The target is the Mut7-C RNAse domain-containing protein from Methanothrix: MKDRYLADLMLLRLARWLRMAGHDVSNPPEGSDDSGLLEVALKEGRTLLTRDRLLARRCGKAGASCILIRSSDLDEQLRELLAAGVTLEMNPERCTLCNGILRKVEASGAYGSPGPEDADSLWRCEVCGKIYWRGTHWQGIRERLAGGGA

The starting antibody Fv, with its heavy (H:) and light (L:) chains each numbered sequentially, is: VH: QVQLQQSGPRLVRPSQTLSLTCAISGDSVSNVLASWSWIRQSPSRGLEWLGRTYYNSKFRNDYAVSVKSRITVNPDTSRNQFTLQLNSVTPEDTALYYCARSVWVDIFGKSKAEYYWGQGTLVTVSS VL: QSALTQPASVSGSPGQSITISCTGTSSDVRYSRVFNWYQQHPDKAPKVLLYEVSKRASGVSSRFSGSKSGNTASLTISGLQAEDQADYHCSSFTRTGTLVFGGGTKLTVL

Here is the predicted structure of the unmutated complex.
């Protein structure tokens, strides 16, 4: 399931991992307070990810979608998301840095090699141009997303 | 080691086309990890990115809005170079022109970057 | 004008720390996490010092560090040296993925 999220400032690392799993995760506007975050989440139809219990309660009262993240540990946060029904499979659709759409890079007929793996495993962010490739860390990332870090 | 060597005329008349070439050694213009840009610098505008070319199934281009109607960046795999073409120049196009290579990659959680700029070519647009 | 604002000049004495700011002034700079810094000596091409706000390019001294608060990126040079006298530029991306530069800052070492 392709979902849209808004991550509060305490969850920017989690946001990167959710983007690795293919989710559209926006960062809060700079200087946003709790009311501003809630307004953006409602306006854009995003599920708010927060560690703030009071903000999570306000989301419920406002009829906004929200997931309260209780742990400060990334692996536990990923397990909380799995328990909440969030799909966490490695899916290179979103730039982990800027949230731009990733496009598959077809390397056939090109010079250069993208490292130890096949060039067919490359993606480019259509906004910032950053290249993502399948490297030696891929399997570890997949396991961590699946909750295998235990 | 990657090197960029620029060439082209240093004087161009108004309304003509400015053409510059950036020859690449130590890498390929079709390297899927690289982006190839033209940037210019003038006292009045500072540094100004003009556009880029990069290979993804075919060569693709992105151009700055300010020059989009006048610019073409042409890769050439047989000569391993890329060129800048800027049409209908005016004295406002007088600048120091740079070509640049950018490699900016993420091995899913680990960023790496390599940047290299050519030596620069001063182009004067004057009658 | 520029979507990124830098001070026109800064100065410092050898051994001091100085900071150069780069502020995104338009909503077009939505990717504020992607700020690069460049050093340019007279008659030379710019050289990348930092990318992605705080990551040092290869061979760049740890005296150069970067940070961001809000829409303002900062380049800090500690232990200022005479050879640090140069122009310093920042860059970022617009919403459409084009690159924009700040106006540049001339650093004078007194």
């Amino acid at each position: 399931m392709k979902d849209r999220y808004l991550a509060d400032l305490m969850l920017l690392r989690l946001a990167r991992w959710l983007r690795m799993a293919g989710h559209d995760v926006s960062n809060p506007p700079e200087g946003s307070d709790d009311s501003g975050l809630l307004e953006v989440a409602l306006k854009e139809g995003r599920t708010l990810l927060t560690r703030d219990r009071l903000l999570a309660r306000r989301c419920g009262k406002a009829g906004a979608s929200c997931i309260l993240i209780r742990s400060s540990d990334l692996d536990e946060q990923l397990r909380e998301l799995l328990a909440a029904g969030v799909t966490l499979e490695m899916n290179p659709e979103r730039c982990t840095l800027c949230n731009g759409i990733l496009r598959k890079v077809e390397a056939s007929g090109a010079y250069g090699s993208p490292g130890p793996e096949d060039a067919d495993s490359l993606w480019r962010c259509e906004v910032c141009g950053k290249i993502y490739w399948r490297g030696t860390h891929w399997q570890g990332i997949r396991e961590r997303l699946a909750g295998g870090g235990a | 080691q990657v090197q960029l060597q620029q060439s082209g005329p240093r004087l161009v008349r108004p309304s003509q086309t400015l053409s510059l070439t950036c020859a690449i050694s130590g890498d390929s213009v079709s390297n899927v990890l690289a982006s190839w840009s033209w940037i210019r610098q003038s006292p009045s505008r500072g540094l100004e990115w003009l556009g880029r070319t990069y290979y993804n199934s075919k060569f693709r281009n992105d151009y700055a809005v300010s020059v989009k109607s006048r610019i073409t960046v042409n890769p050439d795999t047989s000569r391993n170079q890329f060129t800048l073409q800027l049409n209908s120049v005016t004295p406002e196009d007088t600048a120091l022109y740079y070509c640049a290579r950018s490699v900016w990659v993420d091995i899913f959680g680990k960023s790496k970057a390599e940047y290299y700029w050519g030596q620069g070519t001063l182009v004067t647009v004057s009658s | 004008q520029s979507a990124l604002t830098q001070p026109a000049s800064v100065s410092g004495s050898p051994g001091q720390s100085i900071t150069i700011s780069c502020t995104g002034t338009s909503s077009d700079v939505r990717y504020s996490r992607v700020f690069n810094w460049y050093q340019q000596h007279p008659d030379k091409a710019p050289k990348v010092l930092l990318y992605e706000v705080s990551k040092r390019a290869s061979g760049v001294s740890s005296r150069f560090s970067g940070s961001k608060s809000g829409n303002t990126a900062s380049l800090t040079i500690s232990g200022l040296q005479a050879e640090d006298q140069a122009d310093y530029h920042c860059s970022s991306f617009t919403r459409t993925g084009t690159l924009v530069f700040g106006g540049g800052t001339k650093l004078t070492v007194l």

Every structure and binding outcome here is computed, and nothing comes from measurement.

L:Arg30, in CDR-L1, has no stable contact with the target. Should we expect L:Arg30Lys to leave binding intact, or change it? Leave it about intact, by prediction. The lysine only grazes target Glu30, and L:Arg33 no longer sits near the like-charged target Arg19. Exchanging positive side chains at the rim probably matters little, and the start remains the running best.

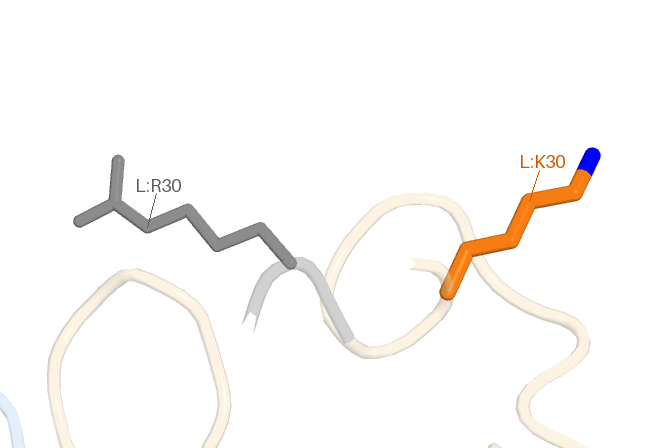
L:Arg30Lys is shown with the old side chain gray and the new one orange, and no target residue (blue in other close-ups) is near enough to draw. Only one of the repeated predictions is pictured each time, with dashes for its possible hydrogen bonds; the text follows the consensus of the predictions, so the two can differ.

Its neighbor L:Val29 also lacks a steady partner. How does binding shift, if at all, with L:Val29Pro? Predicted binding shifts upward. Proline makes no lasting contact either, but framework residue L:Asn71 gains a backbone hydrogen bond to target Glu30. The ring may help indirectly by restricting the loop's shape. This design becomes the running best.

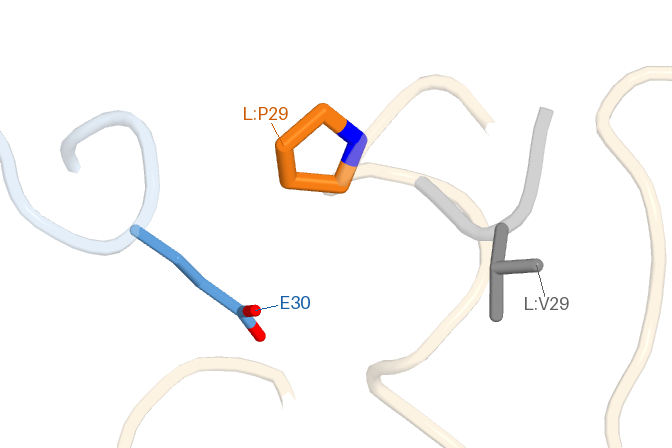
L:Val29Pro is shown with target Glu30.

H:Tyr54, in CDR-H2, lies against target Arg124. What is the verdict on H:Tyr54Lys: tighter, looser, or the same? Far looser, in the prediction. The design cannot be placed reliably on the target. An aromatic ring suits arginine's flat, positive end, whereas lysine would probably repel it. Tyrosine stays.

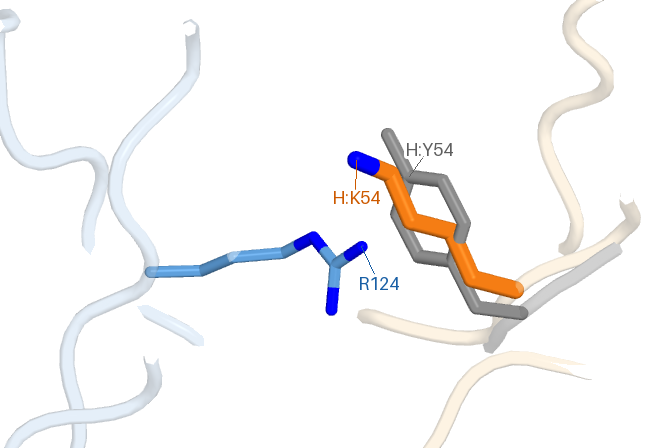
H:Tyr54Lys is overlaid on the earlier pose beside target Arg124.

L:Glu52, in CDR-L2, touches target Leu97 and forms a salt bridge with target Lys130. Should L:Glu52Asp preserve binding, or change it? The predicted change is much for the worse. No dependable pose emerges. Aspartate keeps the charge but is one carbon shorter, so it may fail to reach the lysine. The mutation is dropped.

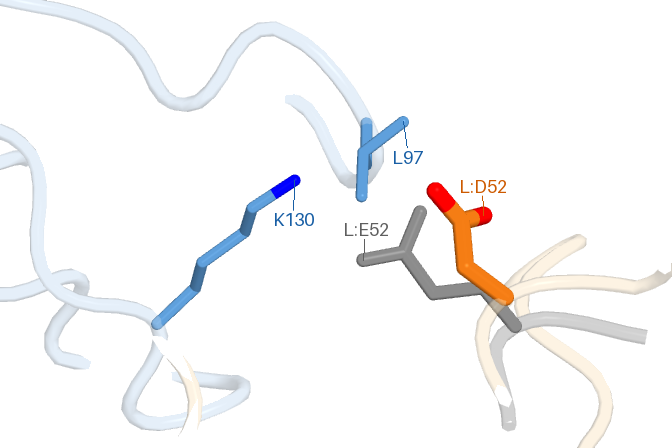
L:Glu52Asp is shown with target Leu97 and Lys130.

H:Glu114, in CDR-H3, rests on target Pro114, while L:Val34, in CDR-L1, meets target Leu97. Which way, if any, does binding move with H:Glu114Tyr/L:Val34Met? It is predicted to fall steeply. The complex is too uncertain to read contacts from. Either larger side chain could crowd the interface, but their effects cannot be separated, and neither is kept.

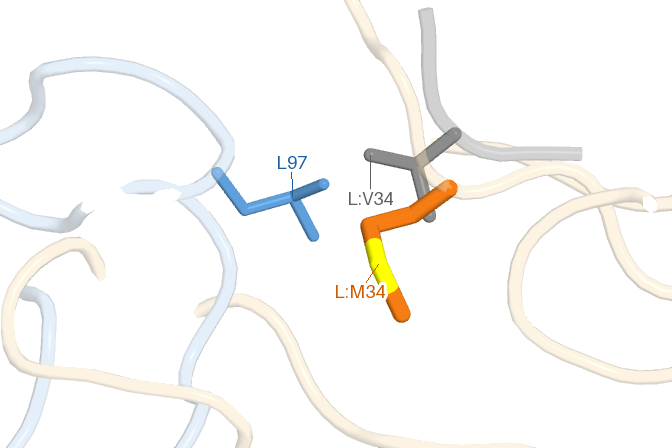
L:Val34Met is overlaid on the earlier pose beside target Leu97.

H:Asp106, in CDR-H3, forms a salt bridge with target Lys130, touches target Tyr132, and pairs its backbone with those of target Ile131 and Trp133. Is H:Asp106Leu tighter, looser, or the same? Looser, as computed. Its placement is unresolved. Leucine cannot pair with a charge, and the swap may also unsettle the backbone hydrogen bonds along this target strand. Aspartate is retained.

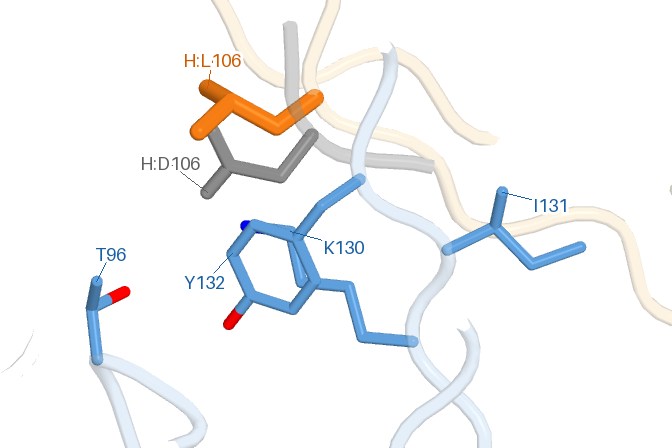
H:Asp106Leu is shown with target Thr96, Lys130, Ile131 and Tyr132.

L:Ser32, in CDR-L1, just brushes target Glu30. Would you expect L:Ser32Pro to leave binding intact, or change it? Change it, for the better, by prediction. Proline nestles against target Asn27 and Cys98, L:Tyr31 now meets target Asn99 and Gly100, and L:Asn71 trades packing against target Glu30 for a hydrogen bond. L:Lys55 is no longer near the like-charged target Lys130, though H:Phe108 loses target Trp138. A stiffer CDR-L1 probably fits these target loops more closely. This design is now the running best.

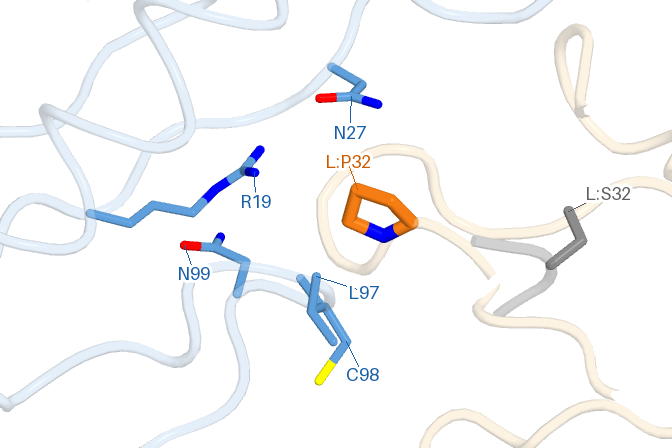
L:Ser32Pro is shown with target Arg19, Asn27, Leu97, Cys98 and Asn99.

In CDR-L3, L:Arg95 skims target Val127, and L:Gly97 skims target Glu126 and Val127. How does binding shift, if at all, with L:Arg95Gly/L:Gly97Ala? Computed binding shifts upward. L:Ala97 settles against target Val127, while L:Gly95 stays in marginal contact. H:Arg52 gains hydrogen bonds to the backbone of target Glu126 and Val127, and H:Phe108 reaches target His137. L:Arg30 leaves the like-charged target Arg46, and L:Pro29 loses a backbone hydrogen bond to target Ser26. The added methyl suits valine, and removing a bulky arginine may let the loop settle, but neither mutation can be credited alone. Both join the running best.

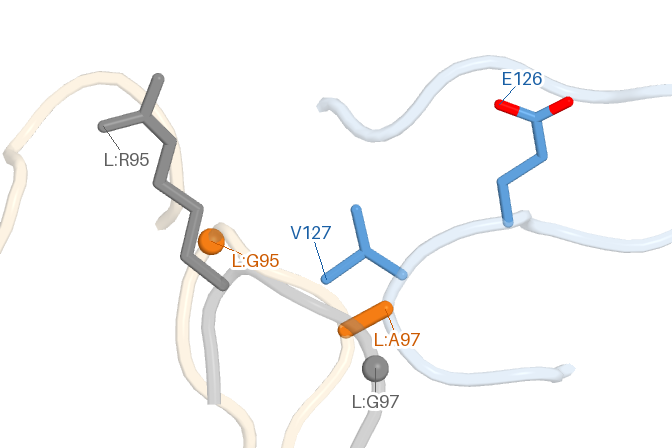
L:Arg95Gly/L:Gly97Ala is shown with target Glu126 and Val127.

H:Arg52, in CDR-H2, now hydrogen-bonds to the backbone of target Glu126 and Val127. What is your verdict on H:Arg52Ile: tighter, looser, or the same? Looser, in the prediction. Isoleucine makes only a glancing contact with target Arg124. Its short, nonpolar side chain cannot donate hydrogen bonds, which likely explains the loss. Arginine stays.

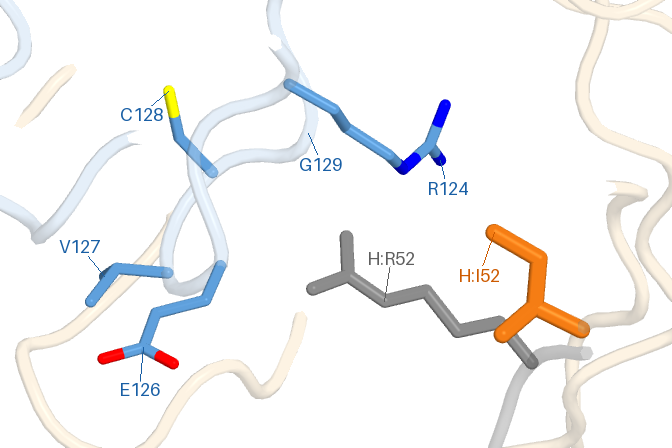
H:Arg52Ile is shown with target Arg124 and Glu126 through Gly129.

H:Leu33, in CDR-H1, leans on target Ile131. Should we expect H:Leu33Arg to leave binding intact, or change it? Predicted binding stays about intact. Arginine lightly touches target Gly112, Pro114, Leu122, Arg124 and Ile131, and H:Phe108 regains target Trp138. These contacts may offset the loss of leucine's snugger fit. The running best keeps leucine.

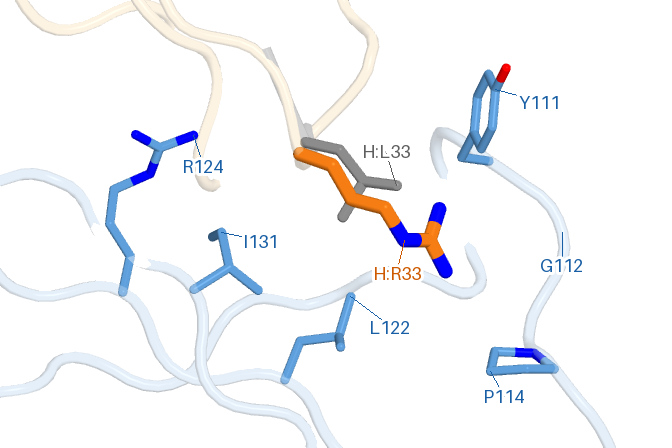
H:Leu33Arg is shown with target Tyr111, Gly112, Pro114, Leu122, Arg124 and Ile131.

L:Glu52 still touches target Leu97 and pairs with target Lys130. How does binding shift, if at all, when L:Glu52Asp is made in the present running best? It is predicted to shift downward. Aspartate keeps the leucine contact but loses the salt bridge, and H:Ser111 loses its hydrogen bond to the same lysine. H:Asp106 picks up a salt bridge to that lysine and H:Phe108 meets target Ile141, apparently without making up the difference. This supports the idea that glutamate's reach matters, and glutamate is kept.

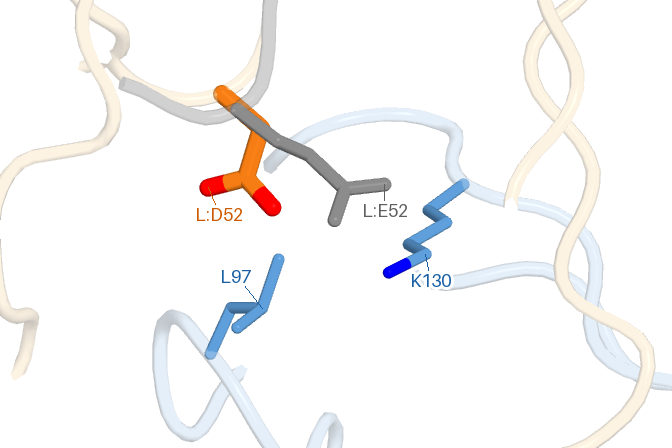
L:Glu52Asp is shown beside target Leu97 and Lys130.

L:Pro32 sits against target Asn27 and Cys98. Is L:Pro32Leu tighter, looser, or the same? Far looser, as modelled. Leucine finds no stable partner. Hydrogen bonds vanish between L:Pro29 and target Asn27, L:Arg30 and target Asn99, and H:Arg52 and target Glu126, while L:Lys55 again nears target Lys130. Since both serine and leucine trail proline, its compact ring and constrained backbone probably matter more than hydrophobicity. Proline stays.

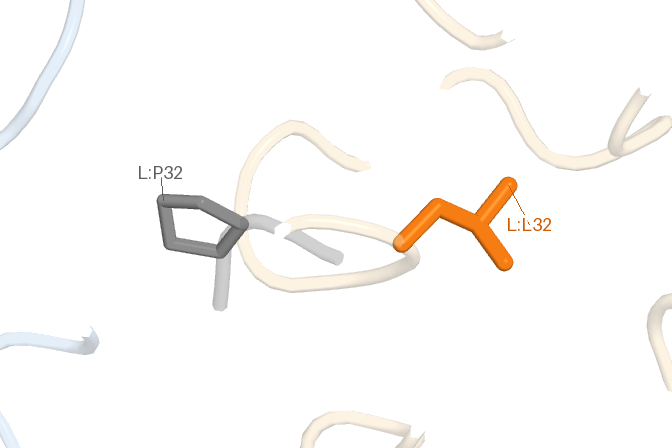
L:Pro32Leu is shown with no target residue near enough to draw.

H:Leu33 contacts target Ile131, and H:Gly109, in CDR-H3, grazes target His137. Should H:Leu33Asp/H:Gly109Thr preserve binding, or change it? Change it, greatly for the worse, by prediction. No trustworthy arrangement of the complex appears. Aspartate may be poorly suited to the nonpolar isoleucine, or threonine may block a loop shape that glycine allows. The earlier tolerance of H:Arg33 does not settle which, and both mutations are dropped.

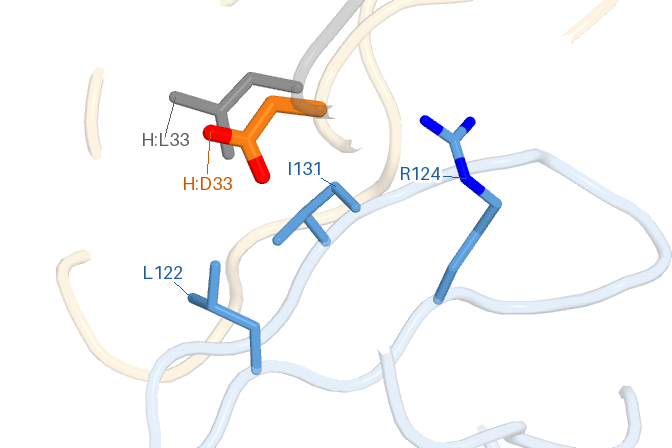
H:Leu33Asp is overlaid on the earlier pose with target Leu122, Arg124 and Ile131.

H:Phe108, in CDR-H3, lies against target Trp133 and His137, and its backbone hydrogen-bonds to that histidine. How does binding shift, if at all, with H:Phe108Gly? Predicted binding hardly shifts. Glycine only brushes those residues, and L:Ala97 loses its close fit with target Val127. The contacts do not explain why these losses cost so little. The running best keeps phenylalanine.

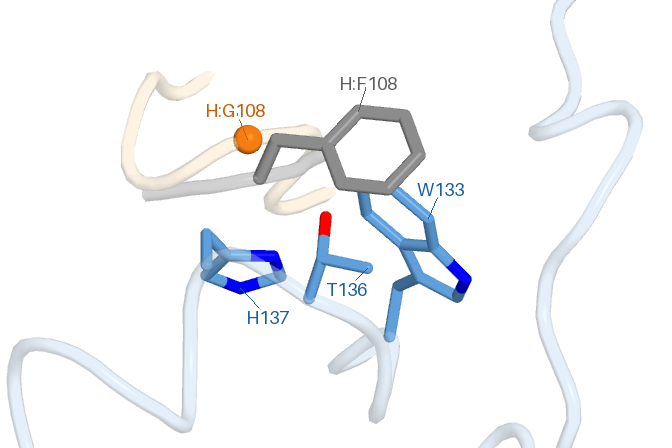
H:Phe108Gly is shown with target Trp133, Thr136 and His137.

The best design overall carries L:Val29Pro/L:Ser32Pro/L:Arg95Gly/L:Gly97Ala. It is predicted to bind far better than the start, with moderate confidence in its modelled interface. Its sequence is: VH: QVQLQQSGPRLVRPSQTLSLTCAISGDSVSNVLASWSWIRQSPSRGLEWLGRTYYNSKFRNDYAVSVKSRITVNPDTSRNQFTLQLNSVTPEDTALYYCARSVWVDIFGKSKAEYYWGQGTLVTVSS VL: QSALTQPASVSGSPGQSITISCTGTSSDPRYPRVFNWYQQHPDKAPKVLLYEVSKRASGVSSRFSGSKSGNTASLTISGLQAEDQADYHCSSFTGTATLVFGGGTKLTVL

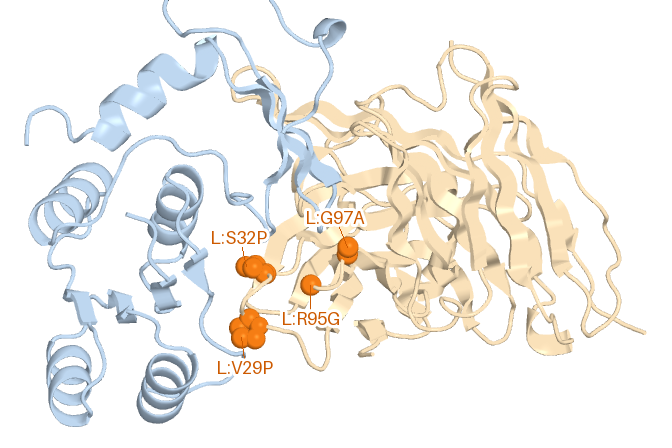
The whole final complex is shown with the target pale blue, the binder pale orange, and side chains that differ from the start as orange spheres.

The predictions favor a binder whose CDR-H3 pairs its backbone, at H:Trp104 and H:Asp106, with the target strand bearing Ile131 and Trp133, and aspartate does better than leucine at H:106. Around that core, they favor an aromatic H:Tyr54 against target Arg124, a hydrogen-bond donor such as H:Arg52 for the backbone of target Glu126 and Val127, and an acid as long as L:Glu52 for target Lys130. They also favor prolines at L:29 and L:32 near target Asn27, and the small pair L:Gly95 and L:Ala97, judged only together, near target Val127.

There is some latitude at H:33, which accepts arginine, and at H:108, which accepts glycine. The predictions argue against lysine at H:54, isoleucine at H:52, a shortened acid at L:52, and leucine at L:32. They also disfavor H:Glu114Tyr/L:Val34Met and H:Leu33Asp/H:Gly109Thr, although the share of each mutation within those pairs is unknown.